# Nanobody mutants against an archaeal DUF59 domain-containing protein

The target was a DUF59 domain-containing protein from Archaea.

Target sequence: MSRKKRDYAARNLARILKERTDPHGYPMNDEGIVRRLTISDEGDVKMWLKPKMAHCPCCLHDMLLLKEEIGSQRGVSSVKFKIVDIPGSEEWDAALS

Starting nanobody, numbered sequentially along its chain: QVQLQESGGGLVQAGGSLRLSCAASGNIPSNARMGWYRQAPGKEREFVAGIIEFILLRYADSVKGRFTISRDNAKNTVYLQMNSLKPEDTAVYYCAVEERGEDYYAPPYTYWGQGTQVTVSS

Predicted complex (target, then binder):
């Protein structure tokens, strides 16, 4: 459990989010979609996400794929998403758990 | 305790460029947003640009494509590269560090710099 593990996680996360767009074409490194981000020294990633629309099955599916992609990266021990700033966020959280 | 020191302001012709710097002292939590606000005379302070974890970026619409925020990890310093400056960019620019607790919906605690004047002449 070292700062090098966290550094690998941060670099991989930065690359993934910079290169990725959501299903509506918005960049994933935009704070309007990824509202907050933490990475622990142990490689635990937590992301707070605001979908562009409260009802968007394509957005939910894309977030499931994103979660798996981040989880497979060097330095990442776990990934947790929390949906914020929309009605029905608890249903999204359940689907993404 | 976080303390912030801005530099790089000044007078520039329209169309010119400036680079603002903000050196932060103390420990900056990983979830803190570092960024820039500005306030023109008679107007409210407004958000300009922010960066979280060197990963997440946000710009006000009025500056997108012209301004670039970045951070130097080794110096704990955030920069604002301002290109294609317009007279309407004239303002005092403030560095800010916004710390948030575990409650996403609670307002952040914000540390402010003293501000640096940017004046864009036509």

All structures and binding effects were computationally predicted, not measured.

## M to Y at position 34, I to R at 52, I to F at 55, Y to P at 105

Binder I52 packed against target E31, and I55 against target L13, A14 and L37. Binder Y105 hydrogen-bonded to the target's D85 backbone, while M34 had no steady partner. The mutant was a far poorer predicted binder. R52 formed a salt bridge with target E31 but approached positively charged R36, F55 moved to target K18 and N29, and P105 lost the hydrogen bond. These losses may have outweighed the new bridge.

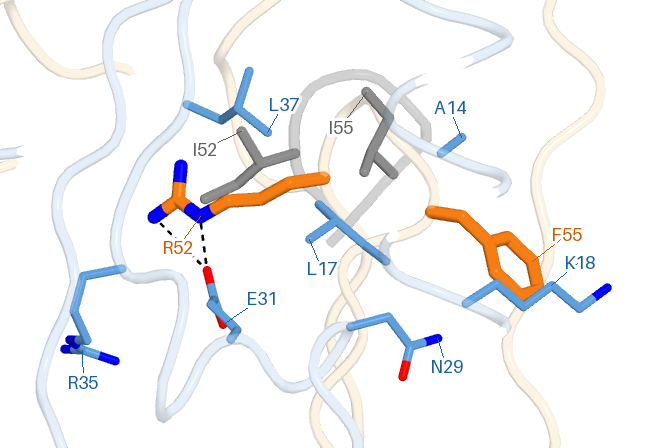
I to F at 55 and I to R at 52 near target K18, N29 and E31, with old side chains gray, new ones orange and target residues blue. Each close-up shows one of several predicted models, with close polar atoms joined by dashes; the text counts only contacts that most of the models share.

## S to D at position 30, L to K at 56

Binder S30 grazed target R6, and L56 lay against target N29, V34, R36 and L37. Together the mutations were predicted to diminish binding sharply. No reliable pose emerged, leaving the cause unresolved.

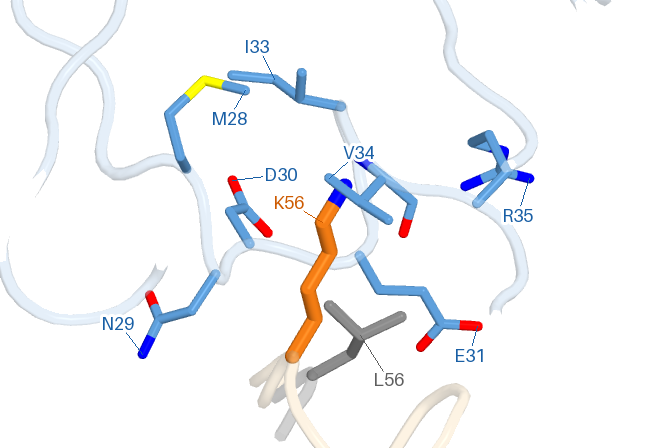
L to K at 56, overlaid on the earlier pose, near target N29 and V34.

## L to Q at position 57, Y to E at 104

Binder L57 made backbone hydrogen bonds with target N29 and E31. Y104, in CDR3, hydrogen-bonded to target R35, R36 and D85 and packed against these, W48 and V84. Predicted binding fell steeply. The pose was uncertain, but glutamate plausibly could not replace the ring and would repel target D85.

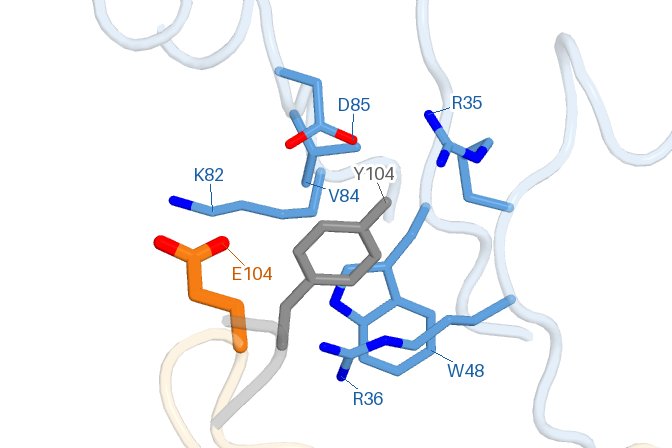
Y to E at 104 near target R35, W48 and D85.

## R to Q at position 33, R to V at 58, D to G at 103, Y to F at 104

Binder R33 and R58 touched target E31, the former through a salt bridge. D103 brushed target R36, and Y104 held its site around target W48. This was a much poorer predicted binder, with no dependable pose. Losing the bridging charge or the tyrosine hydroxyl could each have contributed.

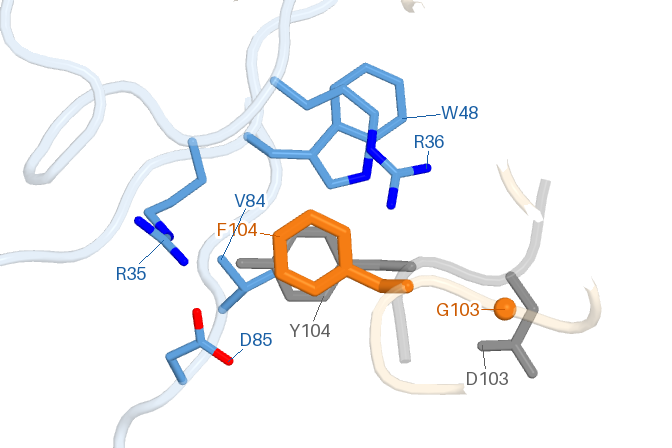
Y to F at 104 and D to G at 103, overlaid on the earlier pose, near target R36 and W48.

## I to L at position 55, Y to I at 104

Binder I55 rested on target L13, A14 and L37, and Y104 spanned target R35 to D85. The pair was predicted to diminish binding greatly. The complex could not be placed with confidence, although isoleucine lacks both the flat ring and the hydroxyl that tyrosine had used.

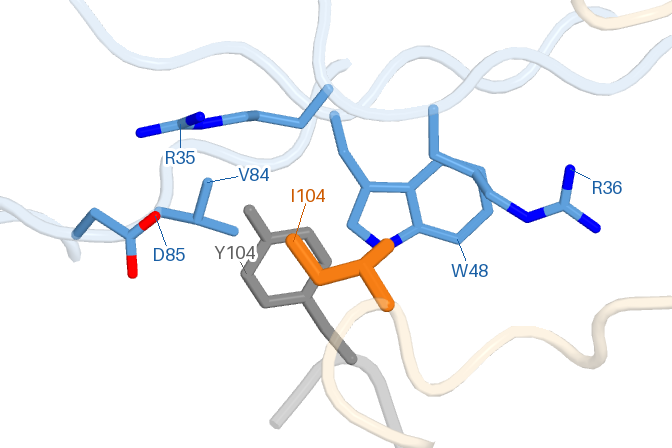
Y to I at 104 near target R35, W48 and V84.

## L to I at position 57, Y to P at 105

Binder L57 paired with the backbone of target N29 and E31, and Y105 bonded to that of D85. The mutant was a poorer predicted binder. I57 kept only the N29 bond, and P105 merely skimmed target R36. New CDR3 contacts, including a salt bridge from binder D103 to target R36, apparently did not compensate.

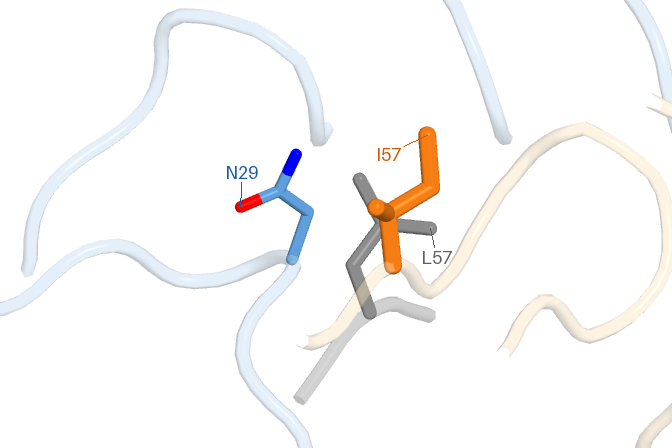
L to I at 57 beside target N29.

## I to L at position 55, L to I at 57, G to F at 101, E to K at 102

Binder I55 and L57 held the target's L13 patch and N29 loop, respectively. G101 hydrogen-bonded through its backbone to target R36, which E102 hardly reached. Binding was predicted to diminish severely, and no credible pose remained. Added bulk and positive charge near target R36 were possible causes.

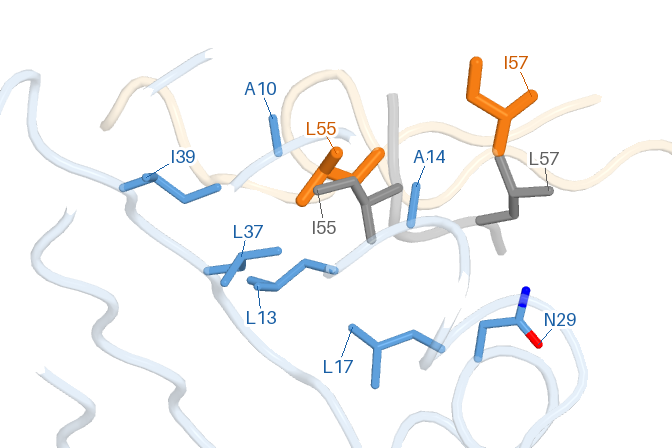
I to L at 55 and L to I at 57 near target L13, N29 and L37.

## I to F at position 55, E to Q at 99

Binder I55 contacted target L13, A14 and L37, whereas E99 had no stable contact. These mutations were predicted to boost binding, and the mutant became the current lead. F55 kept those partners and added target L17, while binder S30 gained a hydrogen bond to target R6. The larger ring probably covered the hydrophobic patch more fully, although an indirect effect of Q99 could not be excluded.

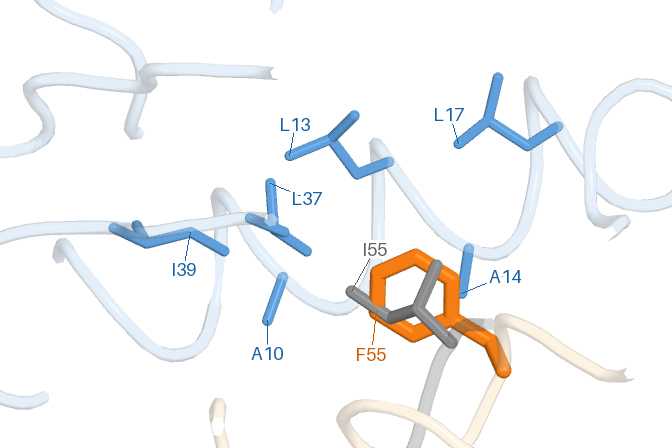
I to F at 55 among target L13, A14, L17 and L37.

## F to Y at position 55, L to K at 57

In the current lead, F55 covered target L13, A14, L17 and L37, and L57 bonded to the target's N29 loop. A far poorer predicted binder resulted. Y55 retained only target A14, and K57 lost the backbone bonds. A hydroxyl may have been ill suited to so nonpolar a surface.

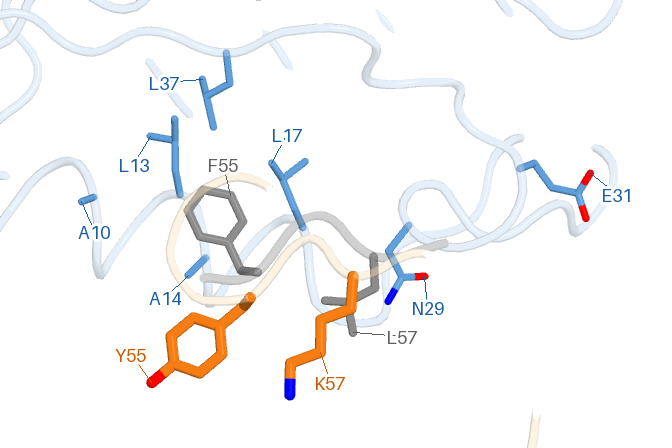
F to Y at 55 and L to K at 57 near target A14 and N29.

## I to R at position 52, L to K at 56

Binder I52 lay against target E31, and L56 against target N29, V34 and L37. The mutant was a better predicted binder and became the current lead. In a shifted pose, R52 formed a salt bridge with target E31 and bonded to the R35 backbone, despite nearby R36. K56 paired with the backbone of target N29 and packed on target D30. Binder F54 gained target L13, L37 and I39 as F55 moved toward the N29 loop. Both mutations had appeared in poorer mutants, so the benefit probably depended on this joint rearrangement.

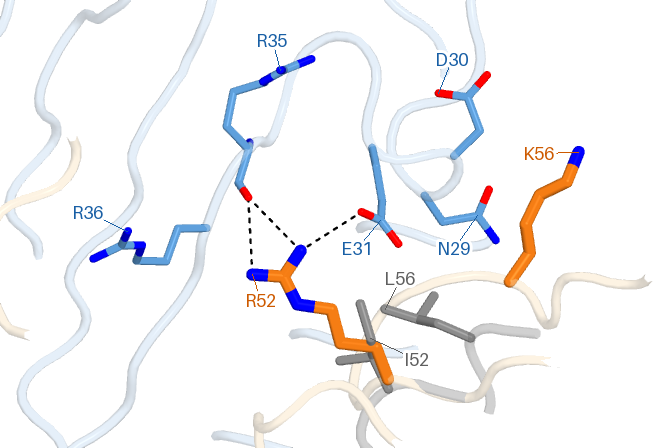
L to K at 56 and I to R at 52 near target N29, D30 and E31, with the old binder overlaid on the new pose.

## R to I at position 52, K to P at 56, Y to P at 105, T to Y at 110

Binder R52 engaged target E31 and R35, K56 target N29 and D30, and Y105 target D85. T110 had no lasting contact. The set was predicted to diminish binding markedly. I52 lost the salt bridge, and neither proline kept its predecessor's hydrogen bond. Proline has no amide hydrogen, which may have mattered for backbone pairing at 56.

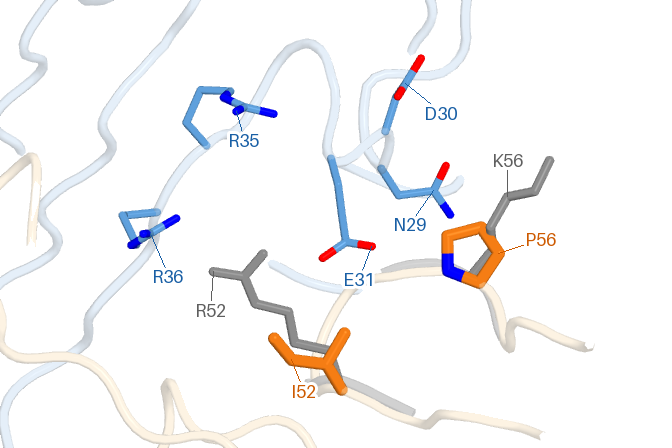
R to I at 52 and K to P at 56 near target N29 and E31.

## S to D at position 30, E to S at 102

Binder S30 hydrogen-bonded to target R6, and E102 lightly touched target R36. Predicted binding was much poorer, with no trustworthy pose. The contacts did not explain this, since aspartate would ordinarily complement arginine.

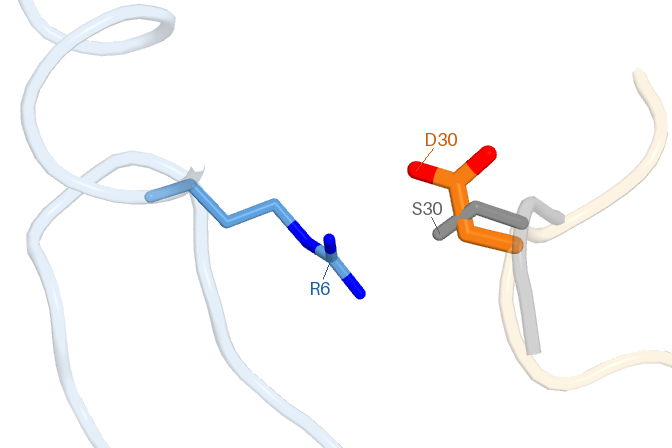
S to D at 30, overlaid on the earlier pose, beside target R6.

## R to I at position 52, R to Y at 58, R to K at 100, Y to D at 105

Binder R52 bridged to target E31, which R58 only grazed. R100 packed against target R36 despite their like charges, and Y105 bonded to target D85. This combination made a far poorer predicted binder. Y58 gained a hydrogen bond to the target's E31 backbone, and K100 stayed against R36. The lost interactions at 52 and 105 likely counted for more.

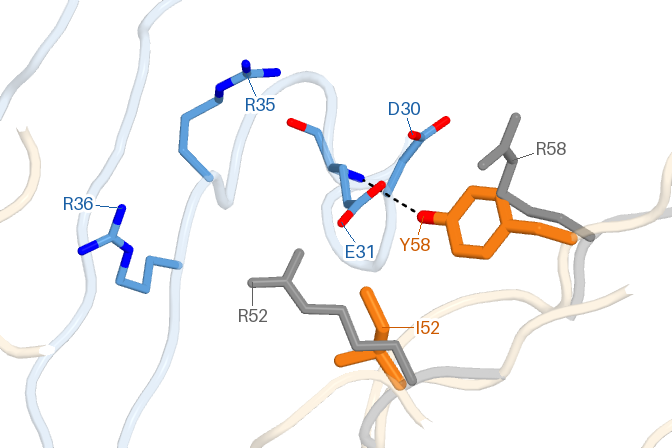
R to I at 52 and R to Y at 58 near target E31.

## F to Y at position 55, Y to E at 104

Binder F55 now rested on target N29, E31 and V34, while Y104 remained in its site around target W48. The mutations were predicted to diminish binding drastically. No firm pose was found, as with the earlier E104 mutant, again suggesting a need for tyrosine there.

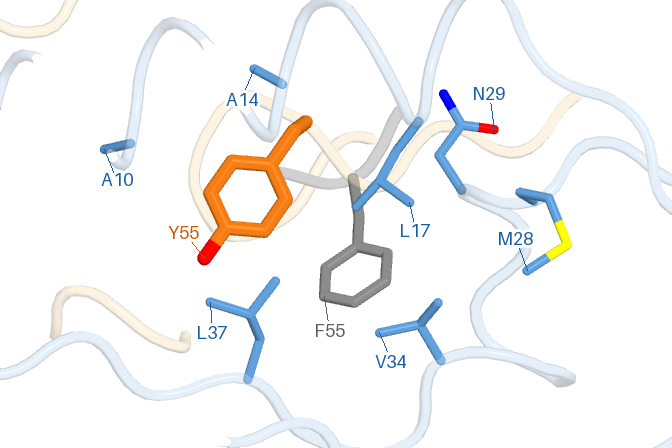
F to Y at 55 near target N29 and V34.

## P to F at position 29, S to D at 30, R to Q at 52, Y to T at 109

Binder S30 bonded to target R6, and R52 engaged target E31 and R35 close to R36. P29 and Y109 made no steady contacts. The mutations were predicted to boost binding and were carried into the current lead. Binder D30 formed salt bridges with target R3 and R6, despite nearby D41. Q52 gave up its bridge but removed a positive charge beside target R36. Better charge matching was a plausible reason, though the earlier D30 mutants showed that aspartate alone was no guarantee.

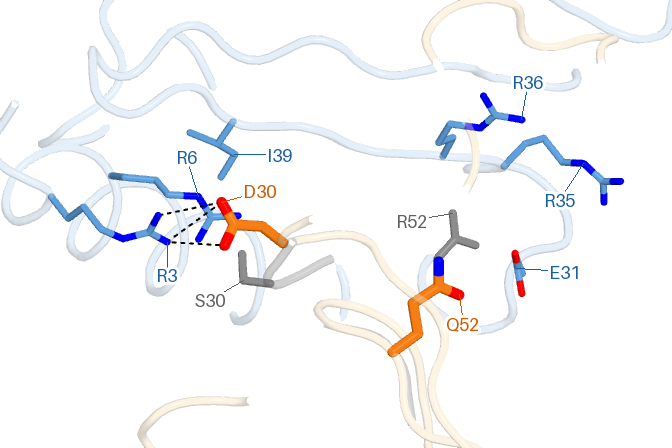
S to D at 30 and R to Q at 52 near target R3, R6 and E31.

## F to Y at position 54, Y to H at 104

Binder F54 packed against target A10, L13, A14, L37 and I39, and Y104 hydrogen-bonded to target R35, R36 and D85. The mutant was a much poorer predicted binder. The pose shifted, Y54 kept only target A10, and H104 retained most packing but no hydrogen bonds. Binder D30 also lost its bridge to target R3. The added hydroxyl and the shorter side chain probably loosened two anchors at once.

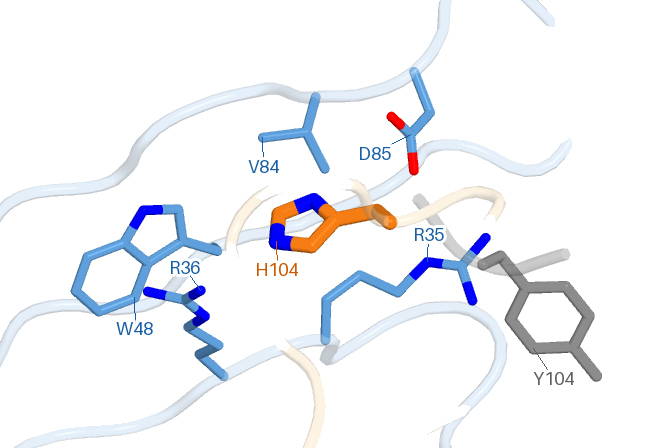
Y to H at 104 near target R35, W48 and D85, with the old binder overlaid on the new pose.

## The final design and the target's preferences

The best design, a far better predicted binder than the starting nanobody, carried F29, D30, Q52, F55, K56, Q99 and T109.

Final sequence: QVQLQESGGGLVQAGGSLRLSCAASGNIFDNARMGWYRQAPGKEREFVAGIQEFFKLRYADSVKGRFTISRDNAKNTVYLQMNSLKPEDTAVYYCAVEQRGEDYYAPPTTYWGQGTQVTVSS

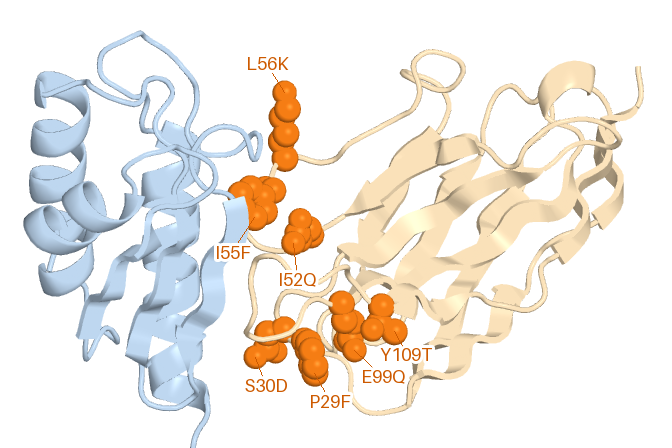
The final complex, with the target pale blue, the binder pale orange and side chains differing from the start as orange spheres.

The predictions favored phenylalanines at binder positions 54 and 55, the first on the hydrophobic patch around target L13 and L37, the second against target N29, E31 and V34. In CDR3 they favored Y104, combining ring packing and hydrogen bonds around target R35, W48 and D85, with Y105 bonding to the D85 backbone. Binder D30 and E53 suited the target's basic helix at R6, and binder R33 suited target E31. Backbone bonds from binder K56 to target N29 and from G101 to target R36 completed the interface.

The predictions disfavored tyrosine at 54 or 55, proline at 56 and every tested replacement of L57, Y104 or Y105. No mutation was tested alone, however, and those at 30, 52, 55 and 56 fared differently in different combinations, so these preferences depended on the surrounding design.